Nanobody variants against Rab-34

The nanobody covers a patch of Ras-related protein Rab-34 where several loops meet neighbouring helices. This surface mixes hydrophobic side chains, charged residues and exposed backbone. All structures and binding effects described here come from computation, not experiment.

Target sequence: MNILAPVRRDRVLAELPQCLRKEAALHVRKDFHPRVTCACQEHRTGTVGFKISKVIVVGDLSVGKTCLINRFCKDTFDKNYKATIGVDFEMERFEVLGVPFSLQLWDPAGQERFKCIASTYYRGAQAIIIVFNLNDVASLEHTRQWLADALKENDPASVLLFLVGSKKDLSTPAQYALMEKDALKVAQEIKAEYWAVSSLTGENVREFFFRVAALTFEANVLAELEKSGARRIGDVVRECLSGRGWQGARGPSGPCCTSVPCFFRHQQ

Starting nanobody sequence: QLQLVESGGGLVQAGGSMRLSCAASGTLDPKAMGWHRQAPGKQRELVAKILSFLPQYDDSVKGRFTISRDNTKNTVYLQMNSLKVEDTAVYYCAASVRDYNPTTYWGQGTQVTVSS

Residues are numbered sequentially along each chain, not by an antibody scheme. Each round edits the best design so far, called the reference, and is compared with it.

Round 1 changes Q to S at position 56, in the binder's CDR2 loop. Q56 hydrogen bonds to the backbone of target L151 and N154 and rests against target P156. The variant's predicted affinity decreases, and the starting design remains the reference. No reliable bound structure emerges, but serine is probably too short to reach the same backbone groups.

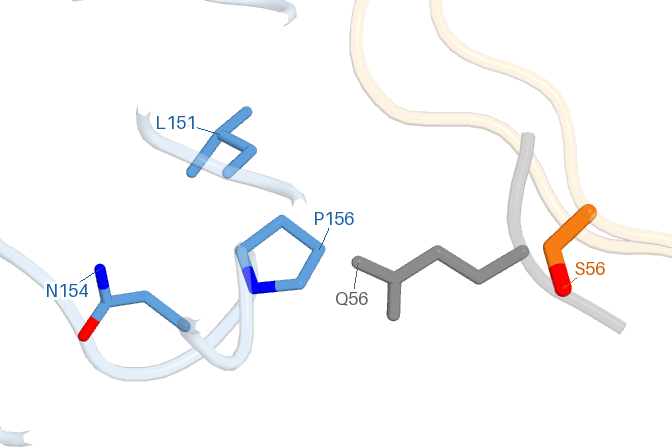
Q to S at position 56, with the old side chain in gray, the new one in orange and target L151, N154 and P156 in blue. The close-ups each come from a single predicted structure, whose polar contacts are dashed; the discussion ignores those that don't recur across predictions.

Round 2 changes K to G at position 31, in CDR1. K31 lies against target A157 and hydrogen bonds to the backbone of target V159. Modelled binding deteriorates sharply, so K31 stays. The variant's placement is uncertain. Glycine removes the side chain and adds flexibility, and either could explain the loss.

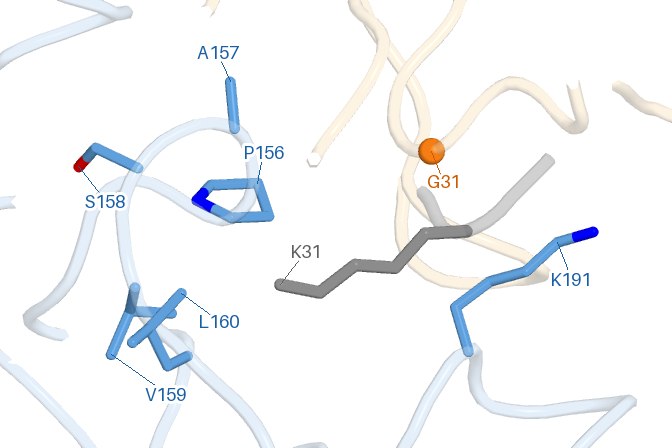
K to G at position 31, with target P156, A157, V159 and K191.

Round 3 makes two CDR3 edits, R to L at position 98 and D to V at position 99. R98 hydrogen bonds to the backbone of target A25 and touches target L26, while D99 forms a salt bridge with target R29. Computed affinity is far lower than that of the reference, and neither edit is kept. The new contacts cannot be assigned reliably. Hydrophobic side chains presumably forfeit the polar interactions, though the two effects cannot be separated.

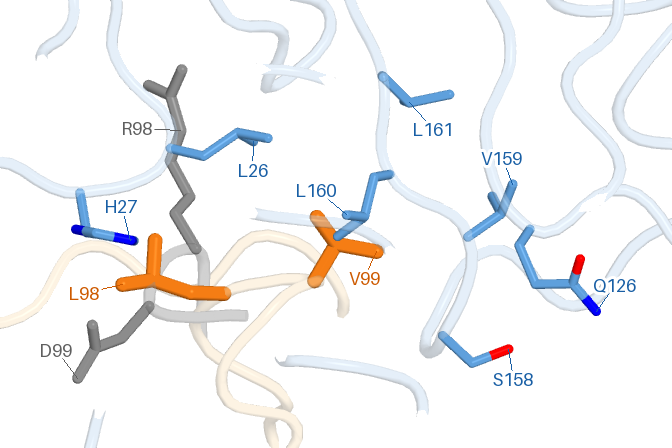
R to L at position 98 and D to V at position 99, laid onto the reference pose, with target L26, H27, S158 and V159.

Round 4 changes only R to F at position 98, again replacing the partner of target A25 and L26. This form is predicted to grip the target much less tightly and is set aside. It has no dependable docked position. Since binder D99 is intact here, the result suggests that a hydrophobic ring is a poor substitute for arginine's flexibility and hydrogen bond donors.

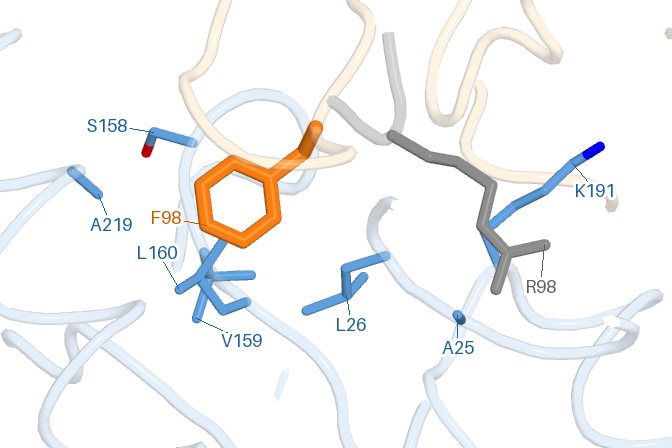
R to F at position 98, laid onto the reference pose, with target A25, L26, S158 and K191.

Round 5 changes D to F at position 29, in CDR1, where the aspartate forms a salt bridge with target K191. The variant is expected to bind far less tightly than the reference, so D29 is retained. Its binding geometry is unresolved, but the likely cost is the loss of an acidic partner for the lysine.

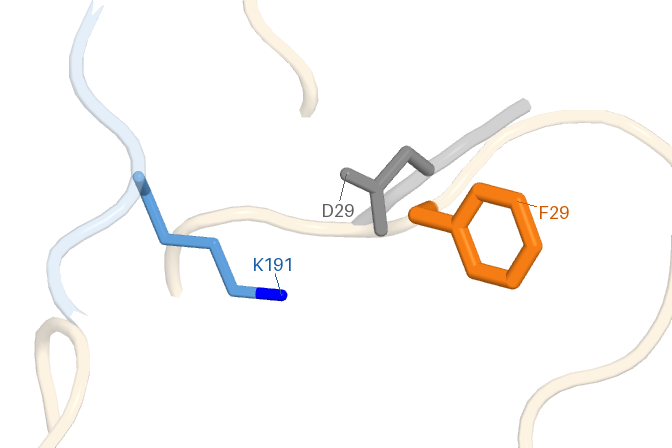
D to F at position 29, laid onto the reference pose, with target K191.

Round 6 changes L to V at position 54, in CDR2. L54 sits against L147 and A148 on a target helix. The edit greatly strengthens the modelled interface, and the variant becomes the reference. V54 keeps both partners and adds target L151. Nearby, binder L51 gains target L161 and binder F53 gains target L147. The shorter side chain may let the whole loop settle closer to this hydrophobic patch.

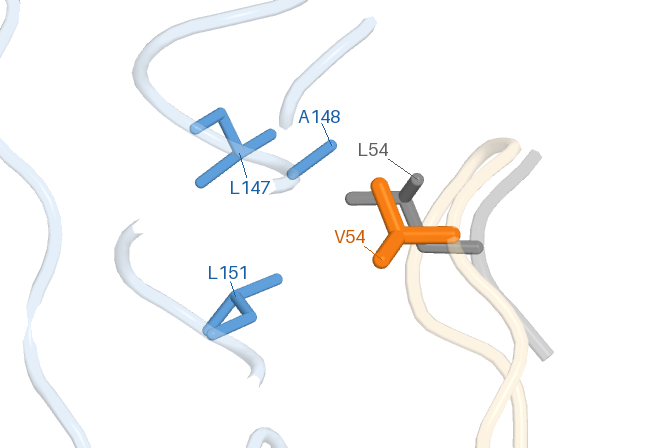
L to V at position 54, with target L147, A148 and L151.

Round 7 changes S to R at position 96, a CDR3 residue that touches target A157. Predicted affinity falls steeply, and S96 stays. R96 still touches A157, but binder P30 loses a backbone hydrogen bond to target K191, and binder A32 loses contact with target P156. The bulky arginine may push CDR1 away from the surface.

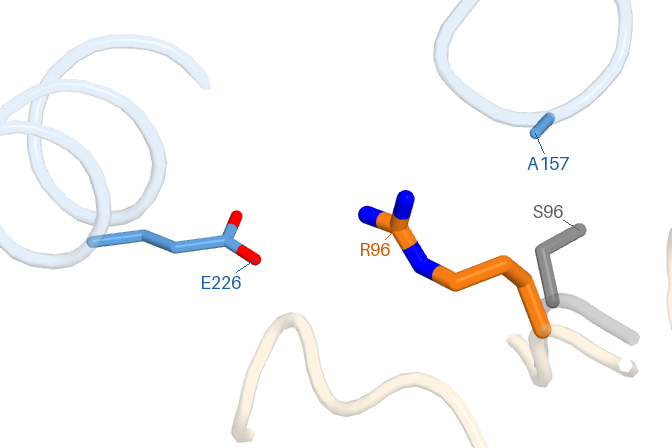
S to R at position 96, with target A157 and E226.

Round 8 changes N to T at position 101, a CDR3 residue with no consistent target contact. Computed binding holds about steady, and the reference is unchanged. T101 meets target L222, binder L51 gains target L151, and binder R98 gains target S158 and L160. However, binder P30, F53 and S96 lose contacts, so the gains and losses plausibly cancel.

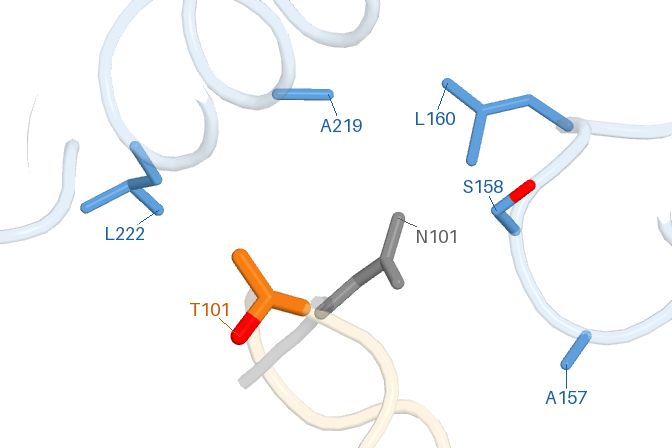
N to T at position 101, with target S158, L160 and L222.

Round 9 combines A to L at position 32 with L to Q at position 51. A32, in CDR1, touches target P156 and A157, while L51 lies against target P156, L161 and K191. Relative to the reference, predicted affinity is much lower, and both edits are dropped. No trustworthy complex is available to inspect. Leucine may crowd the target loop, glutamine may sit poorly among hydrophobic neighbours, or both.

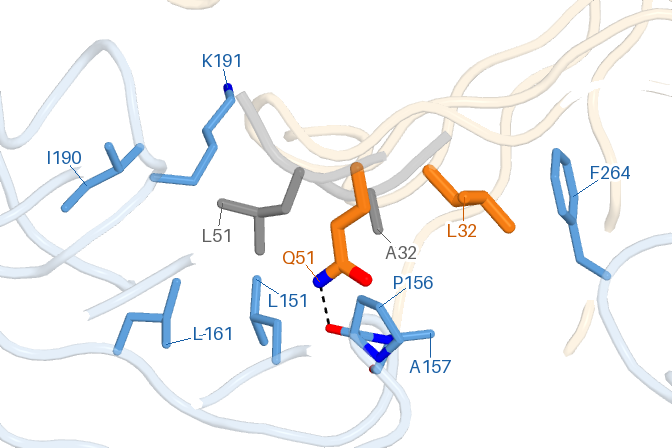
A to L at position 32 and L to Q at position 51, with target P156, A157, L161 and K191.

Round 10 changes Y to D at position 100, in CDR3. In the reference, Y100 rests on target R29 and H33. The modelled grip on the target becomes far looser, so the edit is discarded. D100 finds no lasting partner. Binder D99 picks up target H27, but binder F53 loses target L147. Aspartate probably lacks the reach of tyrosine, and nearby target E218 may repel it.

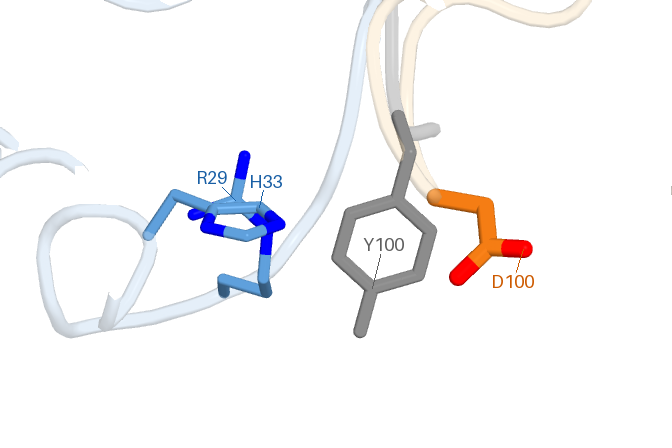
Y to D at position 100, with target R29 and H33.

Round 11 changes A to V at position 32, beside target P156 and A157. This variant is expected to bind more tightly than the reference and replaces it. V32 touches the same residues, while binder S96 loses contact with target A157. These contacts do not explain the gain, although valine may fill the space more snugly.

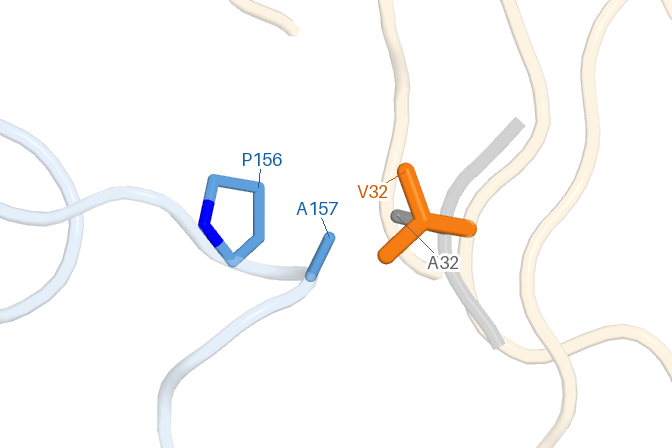
A to V at position 32, with target P156 and A157.

Round 12 changes P to V at position 102, where CDR3 meets target L222. The computed strength of the interface is about the same, and the edit is not carried forward. V102 shifts to target A157 and S158. Binder R98 trades target A25 and K191 for S158 and L160, binder F53 gains target I190, and binder L51 loses target L161. The contacts appear to rearrange without net benefit.

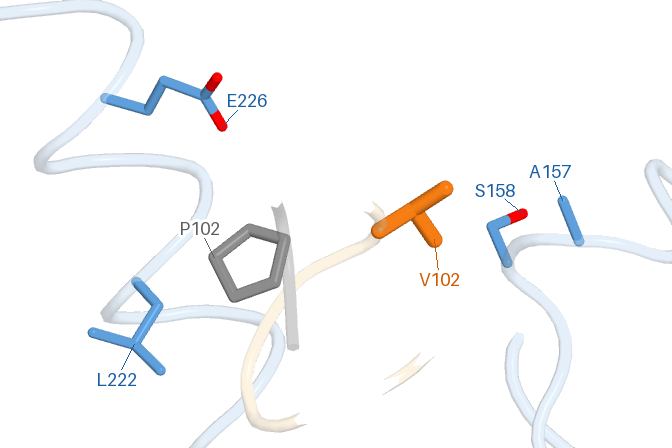
P to V at position 102, with target A157, S158, L222 and E226.

Round 13 combines Y to R at position 100 with P to R at position 102. Both old residues touch target L222 in the current reference. Predicted affinity increases, and this variant becomes the reference. R100 forms a salt bridge with target E218, hydrogen bonds to the backbone of target D31, and lies along target H27, H33 and R29, despite sharing the charge of R29. R102 touches target S158 and forms a salt bridge with target E226. Binder K31 also gains a hydrogen bond to the backbone of target A157. Pairing with the acidic helix probably helps, but neither edit can be credited alone.

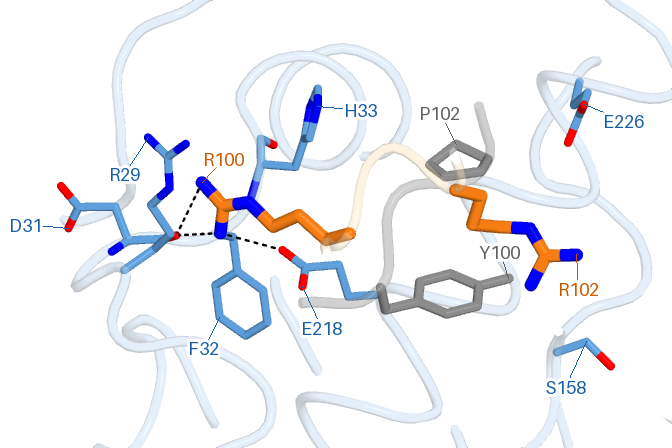
Y to R at position 100 and P to R at position 102, with target R29, D31, H33, S158, E218 and E226.

Round 14 combines K to Q at position 31 with L to F at position 51. K31 hydrogen bonds to the backbone of target P156, A157 and V159 and touches target K191, while L51 contacts target L151, P156, L161 and K191. Predicted binding deteriorates greatly, and the reference stands. F51 keeps the leucine's partners and adds target I190, but Q31 retains only target K191. Binder R98 moves from target K191 to the backbone of P156 and V159, and binder P30 loses its hydrogen bond. Losing the lysine's backbone bonds is a plausible cause, consistent with round 2, though the bulk of F51 may also contribute.

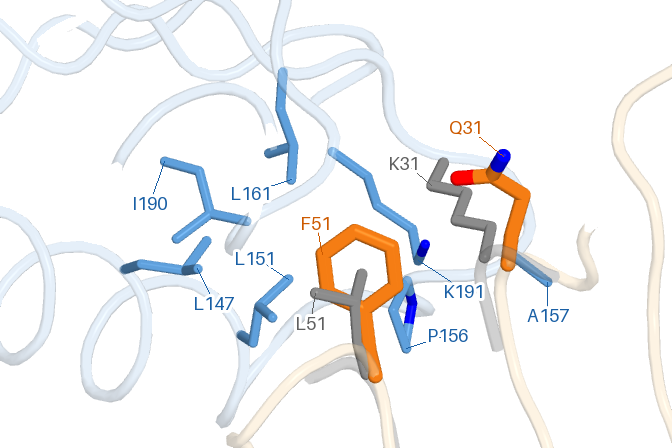
K to Q at position 31 and L to F at position 51, with target L151, P156, A157, L161, I190 and K191.

The best design overall is the round 13 variant, which carries V32, V54, R100 and R102. Its interface is modelled with confidence, and it is predicted to bind far better than the start.

Final nanobody sequence: QLQLVESGGGLVQAGGSMRLSCAASGTLDPKVMGWHRQAPGKQRELVAKILSFVPQYDDSVKGRFTISRDNTKNTVYLQMNSLKVEDTAVYYCAASVRDRNRTTYWGQGTQVTVSS

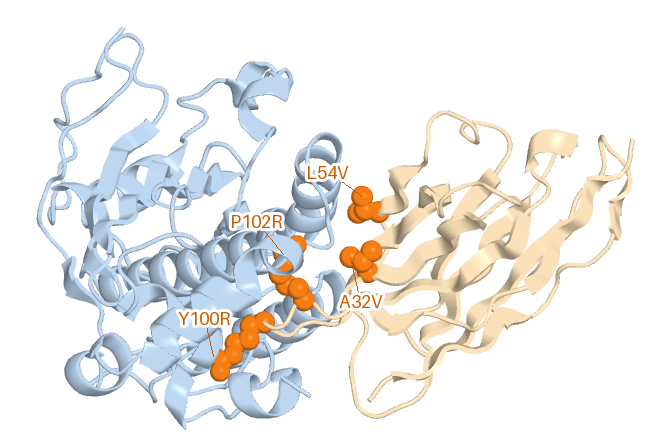
The final complex, with the target in pale blue, the binder in pale orange and the side chains that differ from the start as orange spheres.

The predictions favor a binder that surrounds compact hydrophobic packing with polar anchors. Valine suits binder position 54, against target L147, A148 and L151, and position 32, against target P156 and A157, with binder L51 packing alongside. Exposed target backbone favors long hydrogen bond donors, namely binder K31 and Q56, while target K191 favors an acid at binder position 29. In CDR3, the predictions favor keeping R98 and a small residue at position 96, and placing arginines together at positions 100 and 102, facing target E218 and E226. They disfavor shortening the backbone-binding side chains, hydrophobic replacements for binder D29 or R98, a bulky cation at position 96 and a short acid at position 100. Replacing binder L51 also warrants caution, although that evidence comes only from paired edits.